# An antibody Fv against an acyl carrier protein

Target, acyl carrier protein from Alphaproteobacteria: MTNKVEDIEREILDLLAKQLPEGTQVSAEMRIARDLGLDSVGIMDFVMDIEDRFDISIPLDLIAELETVADLCTAARDLLKGAR

Starting Fv, numbered sequentially along each chain: VH: DVQLQESGPSLVKPSQTLSLTCSVTGDSRTILFISWIRKFPGNRLEYMGYVLSEIYINYNPSLKSRISITRDTSKNQYYLDLNSVTTEDTATYYCANGGGRYWGQGTLVTVSA VL: DIVLTQSPATLSVTPGNSVSLSCRASQSVQGFLHWYQQKSHESPRLLIKFASELESGIPSRFSGSGSGTDFTLSINSVETEDFGMYFCQQVLKQPKTFGGGTKLEIK

Co-folded model of the target and the binder:
């Protein structure tokens, strides 16, 4: 079936929207620390949702490198390719 | 818009503890992780470690027995302590956000008798 | 530790010409490599993240490519403000490590 790599941004944005109040517009340009309205626990829950959806592991050391949701999408895409 | 600035002594004697402060001003909400990086004479950069909140901390294994990175959220300040320094710890020390977009100016610390 | 070997150590160039800087990793870092510029008496400046993503505010004459162990930073039509040190950094494996740097200088 279709490789999840091509759909990653859309699916990550869908997961993010579930974490936020209804009607909140989400975009890949949002900054993880500033724009999501989540505390560090909420951010880690969001990352866990991504890990579960794509069956990947995103270590905390790598999360530290991410500024935007787009960065997270790139990281998830690269990790998924490396996992096969 | 965020600004980071390192402060602390510029001269430390061997065997003492080097203590530095990273002050965050401006939109501190853009900062989730603070990292410490140092640059030795000769342009070698070393990642020292990071802190997220007060809960998640990671150190370079080469420094693990000597390093402590902590945070005071009430002051928007982050701290680096490096114990038992030697002349090999002479370097310019930087704090940066996790993604590397924002860096302090750096502060040169010389370890000398 | 993952060793990043940058080459050449020094690269002399006349402004207006294009250059490529190499970073080679001792083992695969996938796409998890960043490029920094550092001029004398300044802090490092992030140029490229995740091998190929241009950081906001960085001129489009900078670009990055590569995956795995071999990475390239390209500067099209070098300008005088581009002279300085360039470092690669891998962020996949602990400890995070930097390359030894390439000095870009005027010919």
């Amino acid at each position: 079936m279709t490789n999840k790599v091509e759909d990653i941004e859309r699916e990550i944005l869908d997961l993010l929207a579930k974490q936020l109040p209804e009607g909140t517009q989400v975009s890949a340009e949002m900054r993880i620390a500033r724009d999501l309205g989540l505390d560090s626990v909420g951010i880690m829950d969001f990352v866990m949702d991504i890990e579960d959806r794509f069956d990947i592991s995103i270590p905390l050391d790598l999360i530290a490198e991410l500024e935007t949701v787009a960065d997270l999408c790139t990281a998830a895409r690269d990790l998924l390719k490396g996992a096969r | 818009d965020v600004q980071l600035q390192e402060s602390g002594p510029s001269l430390v004697k061997p065997s003492q503890t080097l203590s530095l402060t990273c002050s965050v001003t401006g939109d501190s909400r853009t900062i989730l992780f603070i990292s410490w990086i140092r640059k030795f004479p000769g342009n070698r950069l070393e990642y020292m470690g990071y802190v997220l909140s007060e809960i998640y901390i990671n150190y370079n294994p080469s420094l693990k027995s000597r390093i402590s990175i902590t945070r005071d959220t009430s002051k928007n300040q982050y701290y680096l302590d490096l114990n038992s320094v030697t002349t090999e710890d002479t370097a310019t020390y930087y704090c940066a956000n996790g993604g590397g977009r924002y860096w302090g100016q750096g502060t040169l610390v010389t370890v000398s008798a | 530790d993952i060793v990043l070997t940058q080459s050449p150590a020094t690269l002399s160039v006349t402004p207006g010409n294009s250059v490529s800087l190499s970073c080679r990793a001792s083992q695969s870092v996938q796409g998890f490599l960043h490029w920094y510029q550092q001029k004398s008496h300044e802090s490092p400046r992030l140029l490229i993240k995740f091998a190929s993503e241009l950081e906001s505010g960085i001129p489009s004459r900078f670009s990055g490519s590569g995956s795995g162990t071999d990475f390239t930073l390209s500067i099209n039509s070098v300008e005088t403000e581009d002279f300085g040190m360039y470092f690669c950094q891998q962020v996949l494996k602990q400890p995070k490590t930097f390359g030894g740097g390439t000095k870009l200088e005027i010919k």

Every structure and binding outcome here was predicted, and none was measured.

## The aromatic contacts and CDR-H2

The first mutant, light F32H, replaced a ring that lay against target L62, A75, D78 and L79. It scored far below the starting sequence, and no reliable binding pose emerged. Histidine is smaller and more polar than phenylalanine, and probably suited this largely hydrophobic patch poorly.

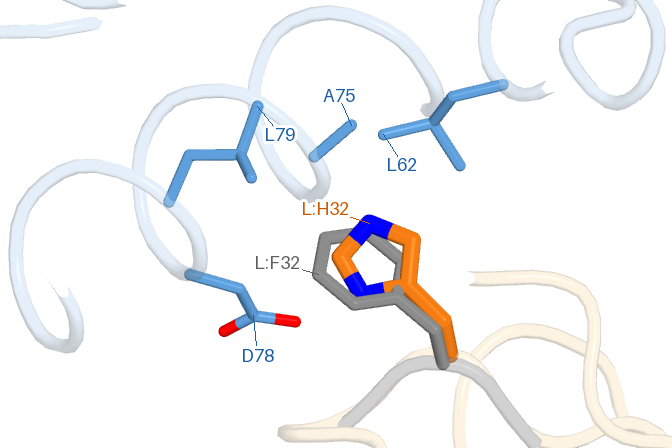
Light F32H overlaid on the parent pose near target L62, A75, D78 and L79, with the old side chain gray, the new one orange and the target blue. Dashes in these pictures mark polar contacts in a single prediction; the description keeps to bonds found in a majority of the models.

Heavy S53D changed a CDR-H2 serine that only grazed target S40. The mutant outperformed the starting design in silico and became the parent sequence. The aspartate formed a hydrogen bond with S40, so a carboxylate with slightly longer reach seems to have made a marginal contact useful.

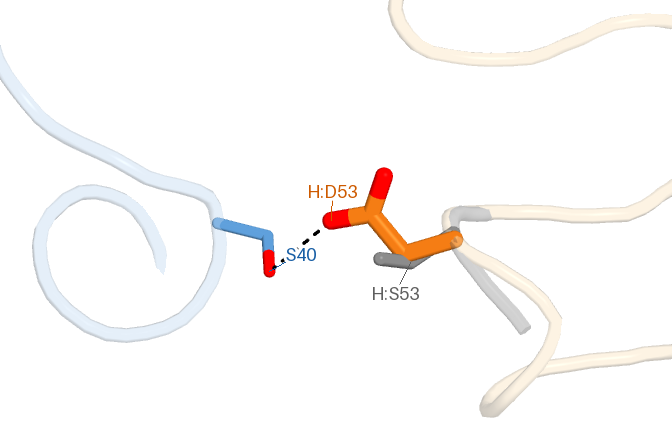
Heavy S53D beside target S40.

Heavy F33L altered a ring resting on target L60, I63 and A64. The result was a large predicted loss. Leucine kept only A64, while heavy Y50 lost its packing against target L60 and light F50 lost target L66, although heavy T30 gained target R31. Hydrophobicity alone was apparently insufficient: the broad ring may both cover this surface and help seat other residues.

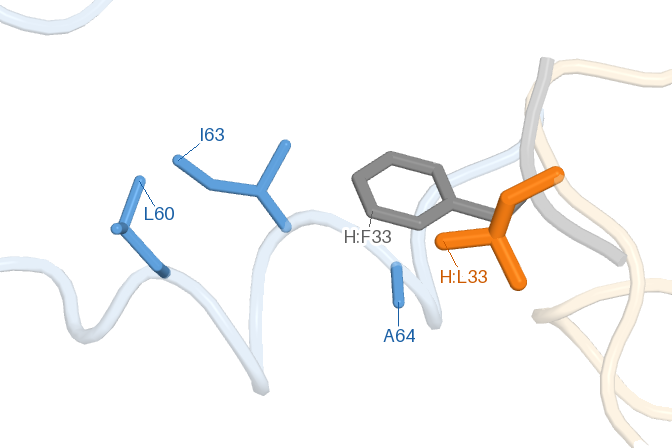
Heavy F33L with target L60, I63 and A64.

## The CDR3 loops and the charged rim

In heavy Y102H + light Q30A + light V91M, the tyrosine had no consistent target contact, the glutamine brushed target D78, L79 and G82, and the valine sat against target E65. This mutant underperformed the parent sequence badly in silico and could not be placed with confidence. The longer methionine may have crowded E65, but no mutation was tested alone.

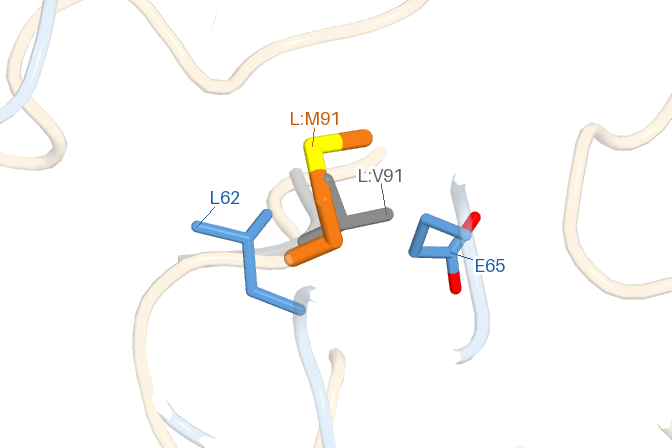
Light V91M with target L62 and E65.

Heavy I31K + heavy R101K + light E53K introduced lysines at varied sites. Heavy I31 and R101 had only fleeting contact with target A33 and E67, respectively, while light E53 hydrogen-bonded to target T74 near the like charge of D71. The mutant scored level with the parent sequence, which was retained. Light K53 still touched T74 but shed both the hydrogen bond and the repulsion, changes that may have offset each other. The heavy lysines stayed peripheral.

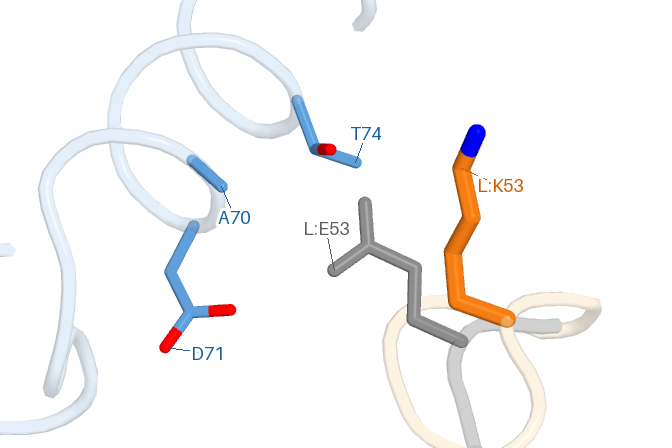
Light E53K with target A70, D71 and T74.

Heavy D27E + light F32Y + light K96R made conservative changes at established contacts. Heavy D27 formed a salt bridge with target R34, and light F32 covered the patch around target L62 and L79. Light K96 paired with target E65 and hydrogen-bonded to the D61 backbone. The mutant was expected to be a much weaker binder, and its pose was uncertain. Each replacement was larger, which a close fit might not accommodate. Added polarity at light 32 would also echo F32H, though the cause was not isolated.

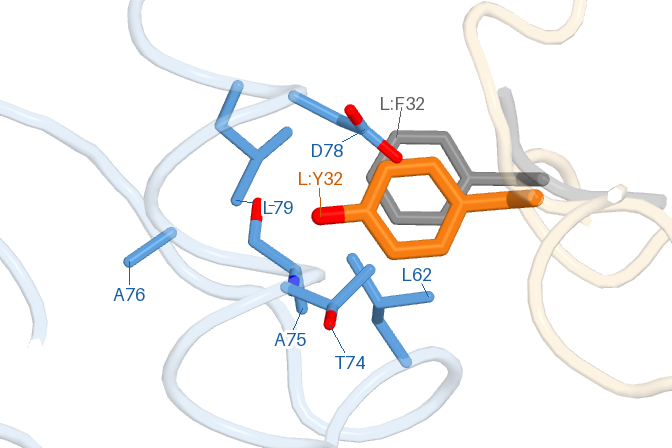
Light F32Y superimposed on the parent pose, with target L62, T74, A75, A76, D78 and L79.

## CDR-H1 and CDR-L2

Heavy I31A shortened a side chain that just reached target A33. It scored below the parent sequence. Alanine kept that faint contact, and heavy D27 gained a salt bridge to target R31, but the backbone hydrogen bond between heavy G99 and target A64 disappeared. Since lysine had been tolerated in combination, bulk at heavy 31 may help position the loops.

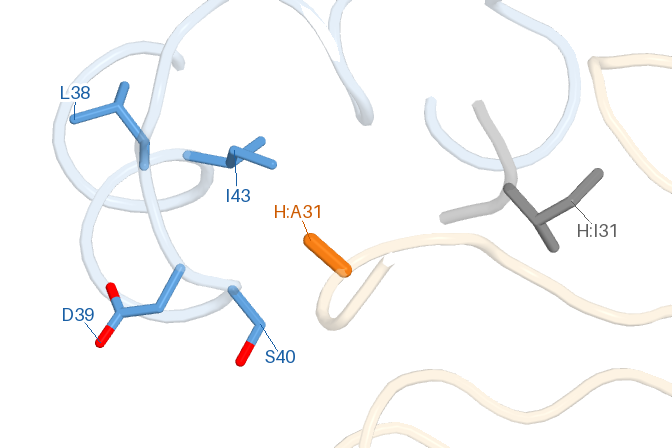
Heavy I31A near target L38, D39, S40 and I43, with the parent binder overlaid on the mutant pose.

Light F50D exchanged a ring lying across target L66, D71 and T74. A large loss was predicted, with no dependable model of the complex. Removing the broad nonpolar surface was probably costly, and placing a carboxylate near D71 may have added repulsion.

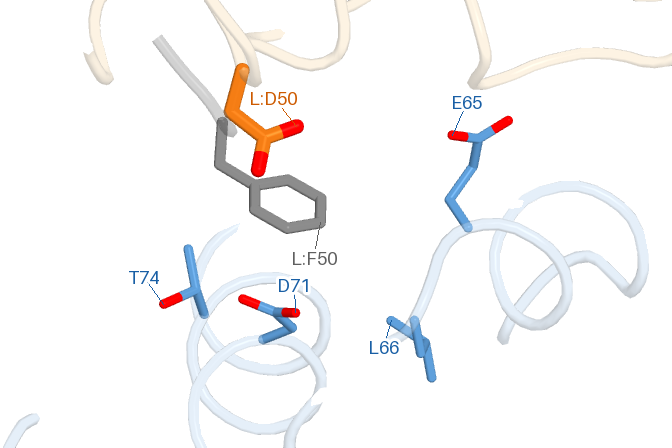
Light F50D with target E65, L66, D71 and T74.

## CDR-H3 and the surrounding loops

Heavy L32M + heavy N58S + heavy R101F changed a leucine nestled against target A33 and I43, along with residues that skimmed target D61 and E67, respectively. In silico it performed about as well as the parent sequence and was not carried forward. Methionine held no stable contact, whereas heavy S58 hydrogen-bonded to D61 and heavy F101 leaned on E67. The gains may have balanced the loss.

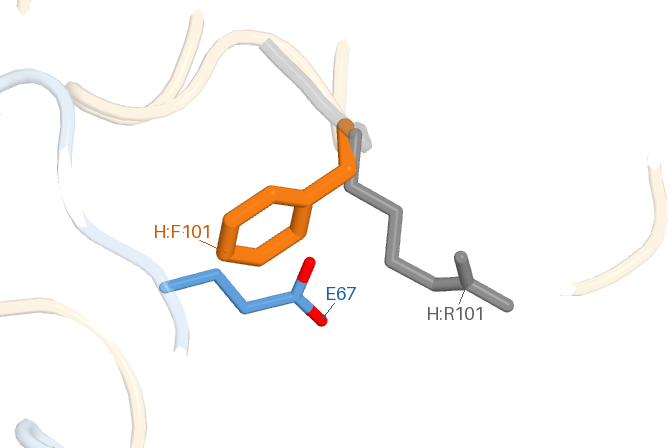
Heavy R101F beside target E67.

Heavy G98D added a side chain where glycine lay in light contact with target A64 and E65. The mutant scored far below the parent sequence. Aspartate only grazed target D61 and A64, and the pose shifted, costing heavy D27 its packing on target R34 and light K49 its packing on target D71. The site probably had little room, and its acidic surroundings may have compounded the problem.

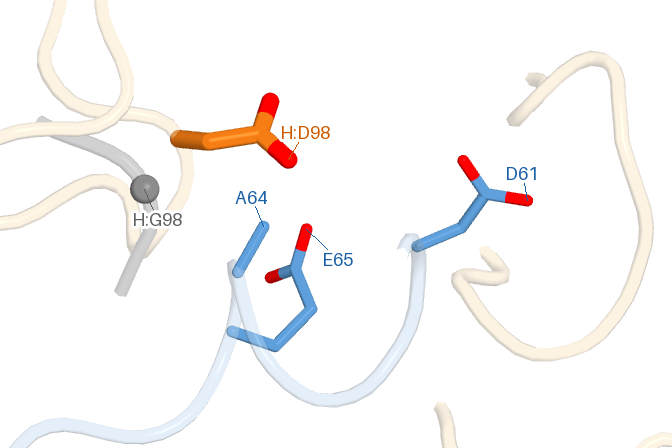
Heavy G98D with target D61, A64 and E65.

Heavy G99S altered the next glycine, whose backbone hydrogen-bonded to that of target A64. This gave a predicted gain, and the mutant became the parent sequence. Serine preserved the backbone bond while touching and hydrogen-bonding to target E67. Heavy N97 also bonded to E67, heavy Y102 bonded to target R31, and light E53 and E55 no longer lay close to like charges, although heavy R101 now did. A small hydroxyl donor appeared well matched to the E67 carboxylate.

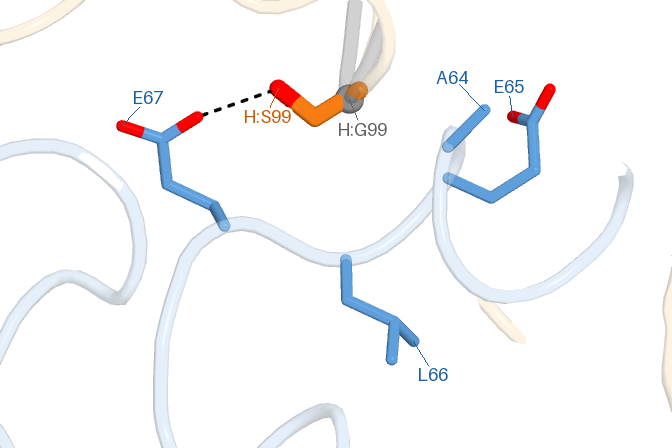
Heavy G99S with target A64, E65, L66 and E67.

In heavy S28V + heavy T30S + heavy I34L, only the threonine had made steady contact, against target R34. The mutant was expected to be a stronger binder and replaced the parent sequence. Heavy S30 merely brushed target R31, A33 and R34, and the other new residues had no lasting contact. The contacts did not explain the gain, which may have come from the shape of CDR-H1.

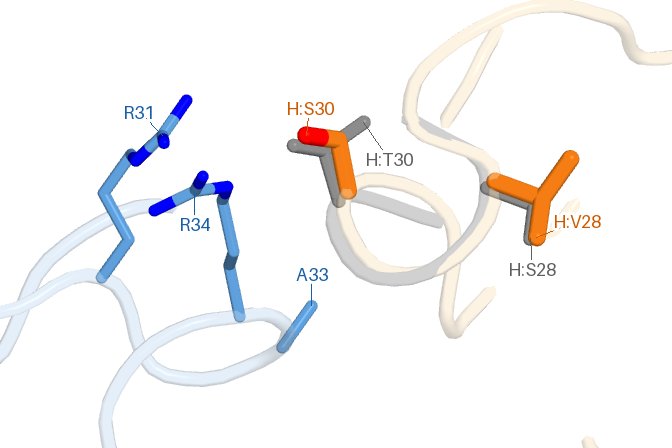
Heavy T30S and heavy S28V near target R31, A33 and R34.

Heavy G98H returned to the glycine beside target A64 and E65. It underperformed by a wide margin in silico. Histidine pressed against both residues and hydrogen-bonded to the target L66 backbone, while heavy Y102 lost its bond to target R31. With aspartate also disfavored, this position seemed to need glycine's small size or backbone freedom more than additional contacts.

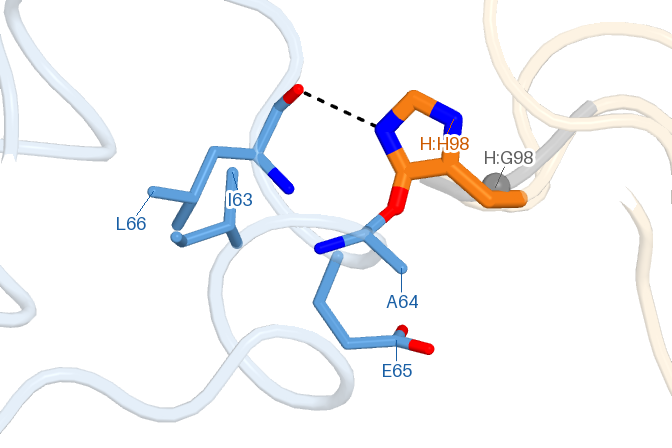
Heavy G98H with target I63, A64, E65 and L66.

## Across the heavy and light contacts

Heavy D53E + heavy S99D + light F50V changed the aspartate bonded to target S40, the serine bonded to target A64 and E67, and the ring on target L66, D71 and T74. The predicted loss was large, and the binding mode was unresolved. Heavy D99 would have set an acid against E67, and valine, like aspartate earlier, removed the ring at light 50. Either could have contributed, as could the longer heavy E53.

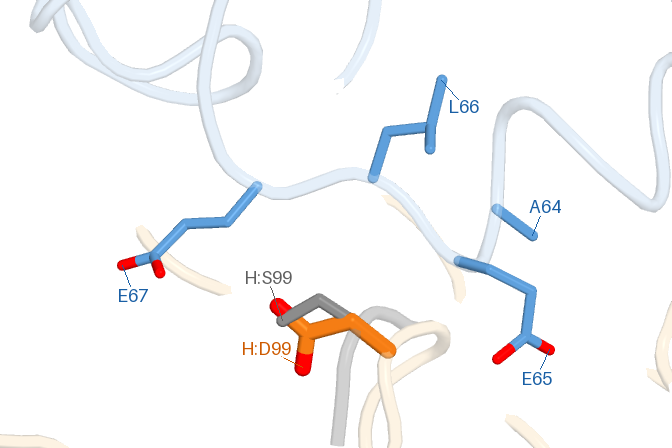
Heavy S99D with target A64, E65, L66 and E67.

Heavy N58G + light Q30E + light Q94T involved an asparagine at the edge of target D61, a glutamine skirting target D78, L79 and G82, and a glutamine hydrogen-bonded to D61. No clear change was predicted, so the parent sequence stood. Heavy G58 made no regular contact, light E30 remained marginal, and light T94 kept the hydrogen bond. Heavy L52 and Y56 also reached target M44. Preserving the D61 bond while altering peripheral residues may explain the tolerance.

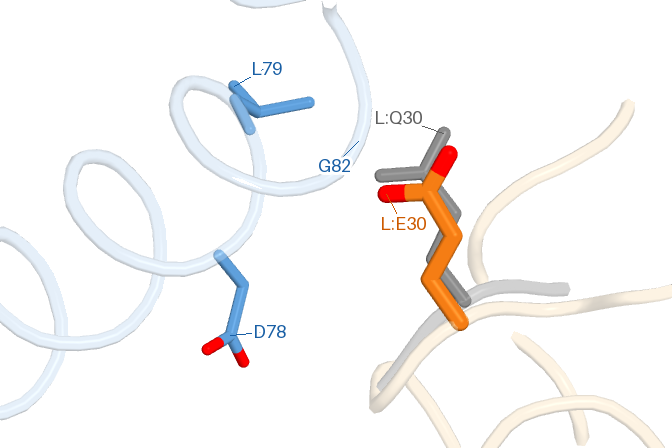
Light Q30E with target D78, L79 and G82.

## What the target favors

The best design carried heavy S28V + T30S + I34L + S53D + G99S, with the light chain unchanged. It scored far above the start and had a confidently predicted interface.

Final sequence: VH: DVQLQESGPSLVKPSQTLSLTCSVTGDVRSILFLSWIRKFPGNRLEYMGYVLDEIYINYNPSLKSRISITRDTSKNQYYLDLNSVTTEDTATYYCANGSGRYWGQGTLVTVSA VL: DIVLTQSPATLSVTPGNSVSLSCRASQSVQGFLHWYQQKSHESPRLLIKFASELESGIPSRFSGSGSGTDFTLSINSVETEDFGMYFCQQVLKQPKTFGGGTKLEIK

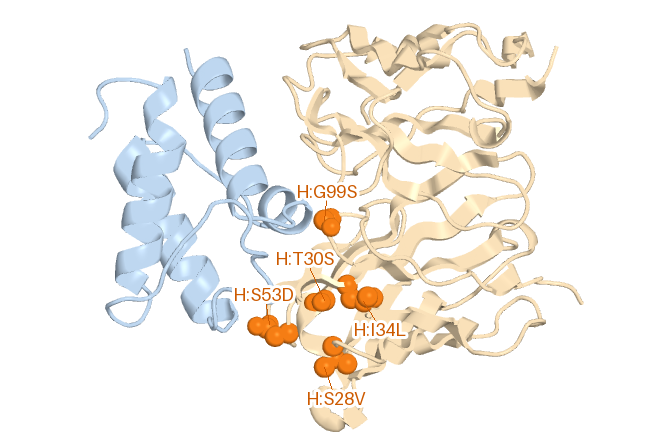
The final complex, with the target pale blue, the binder pale orange and the mutated side chains as orange spheres.

The predictions favor phenylalanine at heavy 33 over target L60, I63 and A64, at light 32 over target L62, A75 and L79, and at light 50 over target L66 and T74. Around these rings, they favor short polar side chains: aspartate at heavy 53 for target S40 and serine at heavy 99 for target E67.

The modelled interface also retained salt bridges from heavy D27 to target R34, light K49 to target D71 and light K96 to target E65, although none was tested alone. Heavy Y50 and light Q94 supplied hydrogen bonds to target D61. Heavy 58, heavy 101 and light 30 appeared more permissive, judging from combined mutations.

The predictions argue against shrinking the phenylalanines or making them polar, trimming heavy 31 to alanine, replacing the glycine at heavy 98, and probably placing acids directly against the target's acidic stretch from D61 to D71.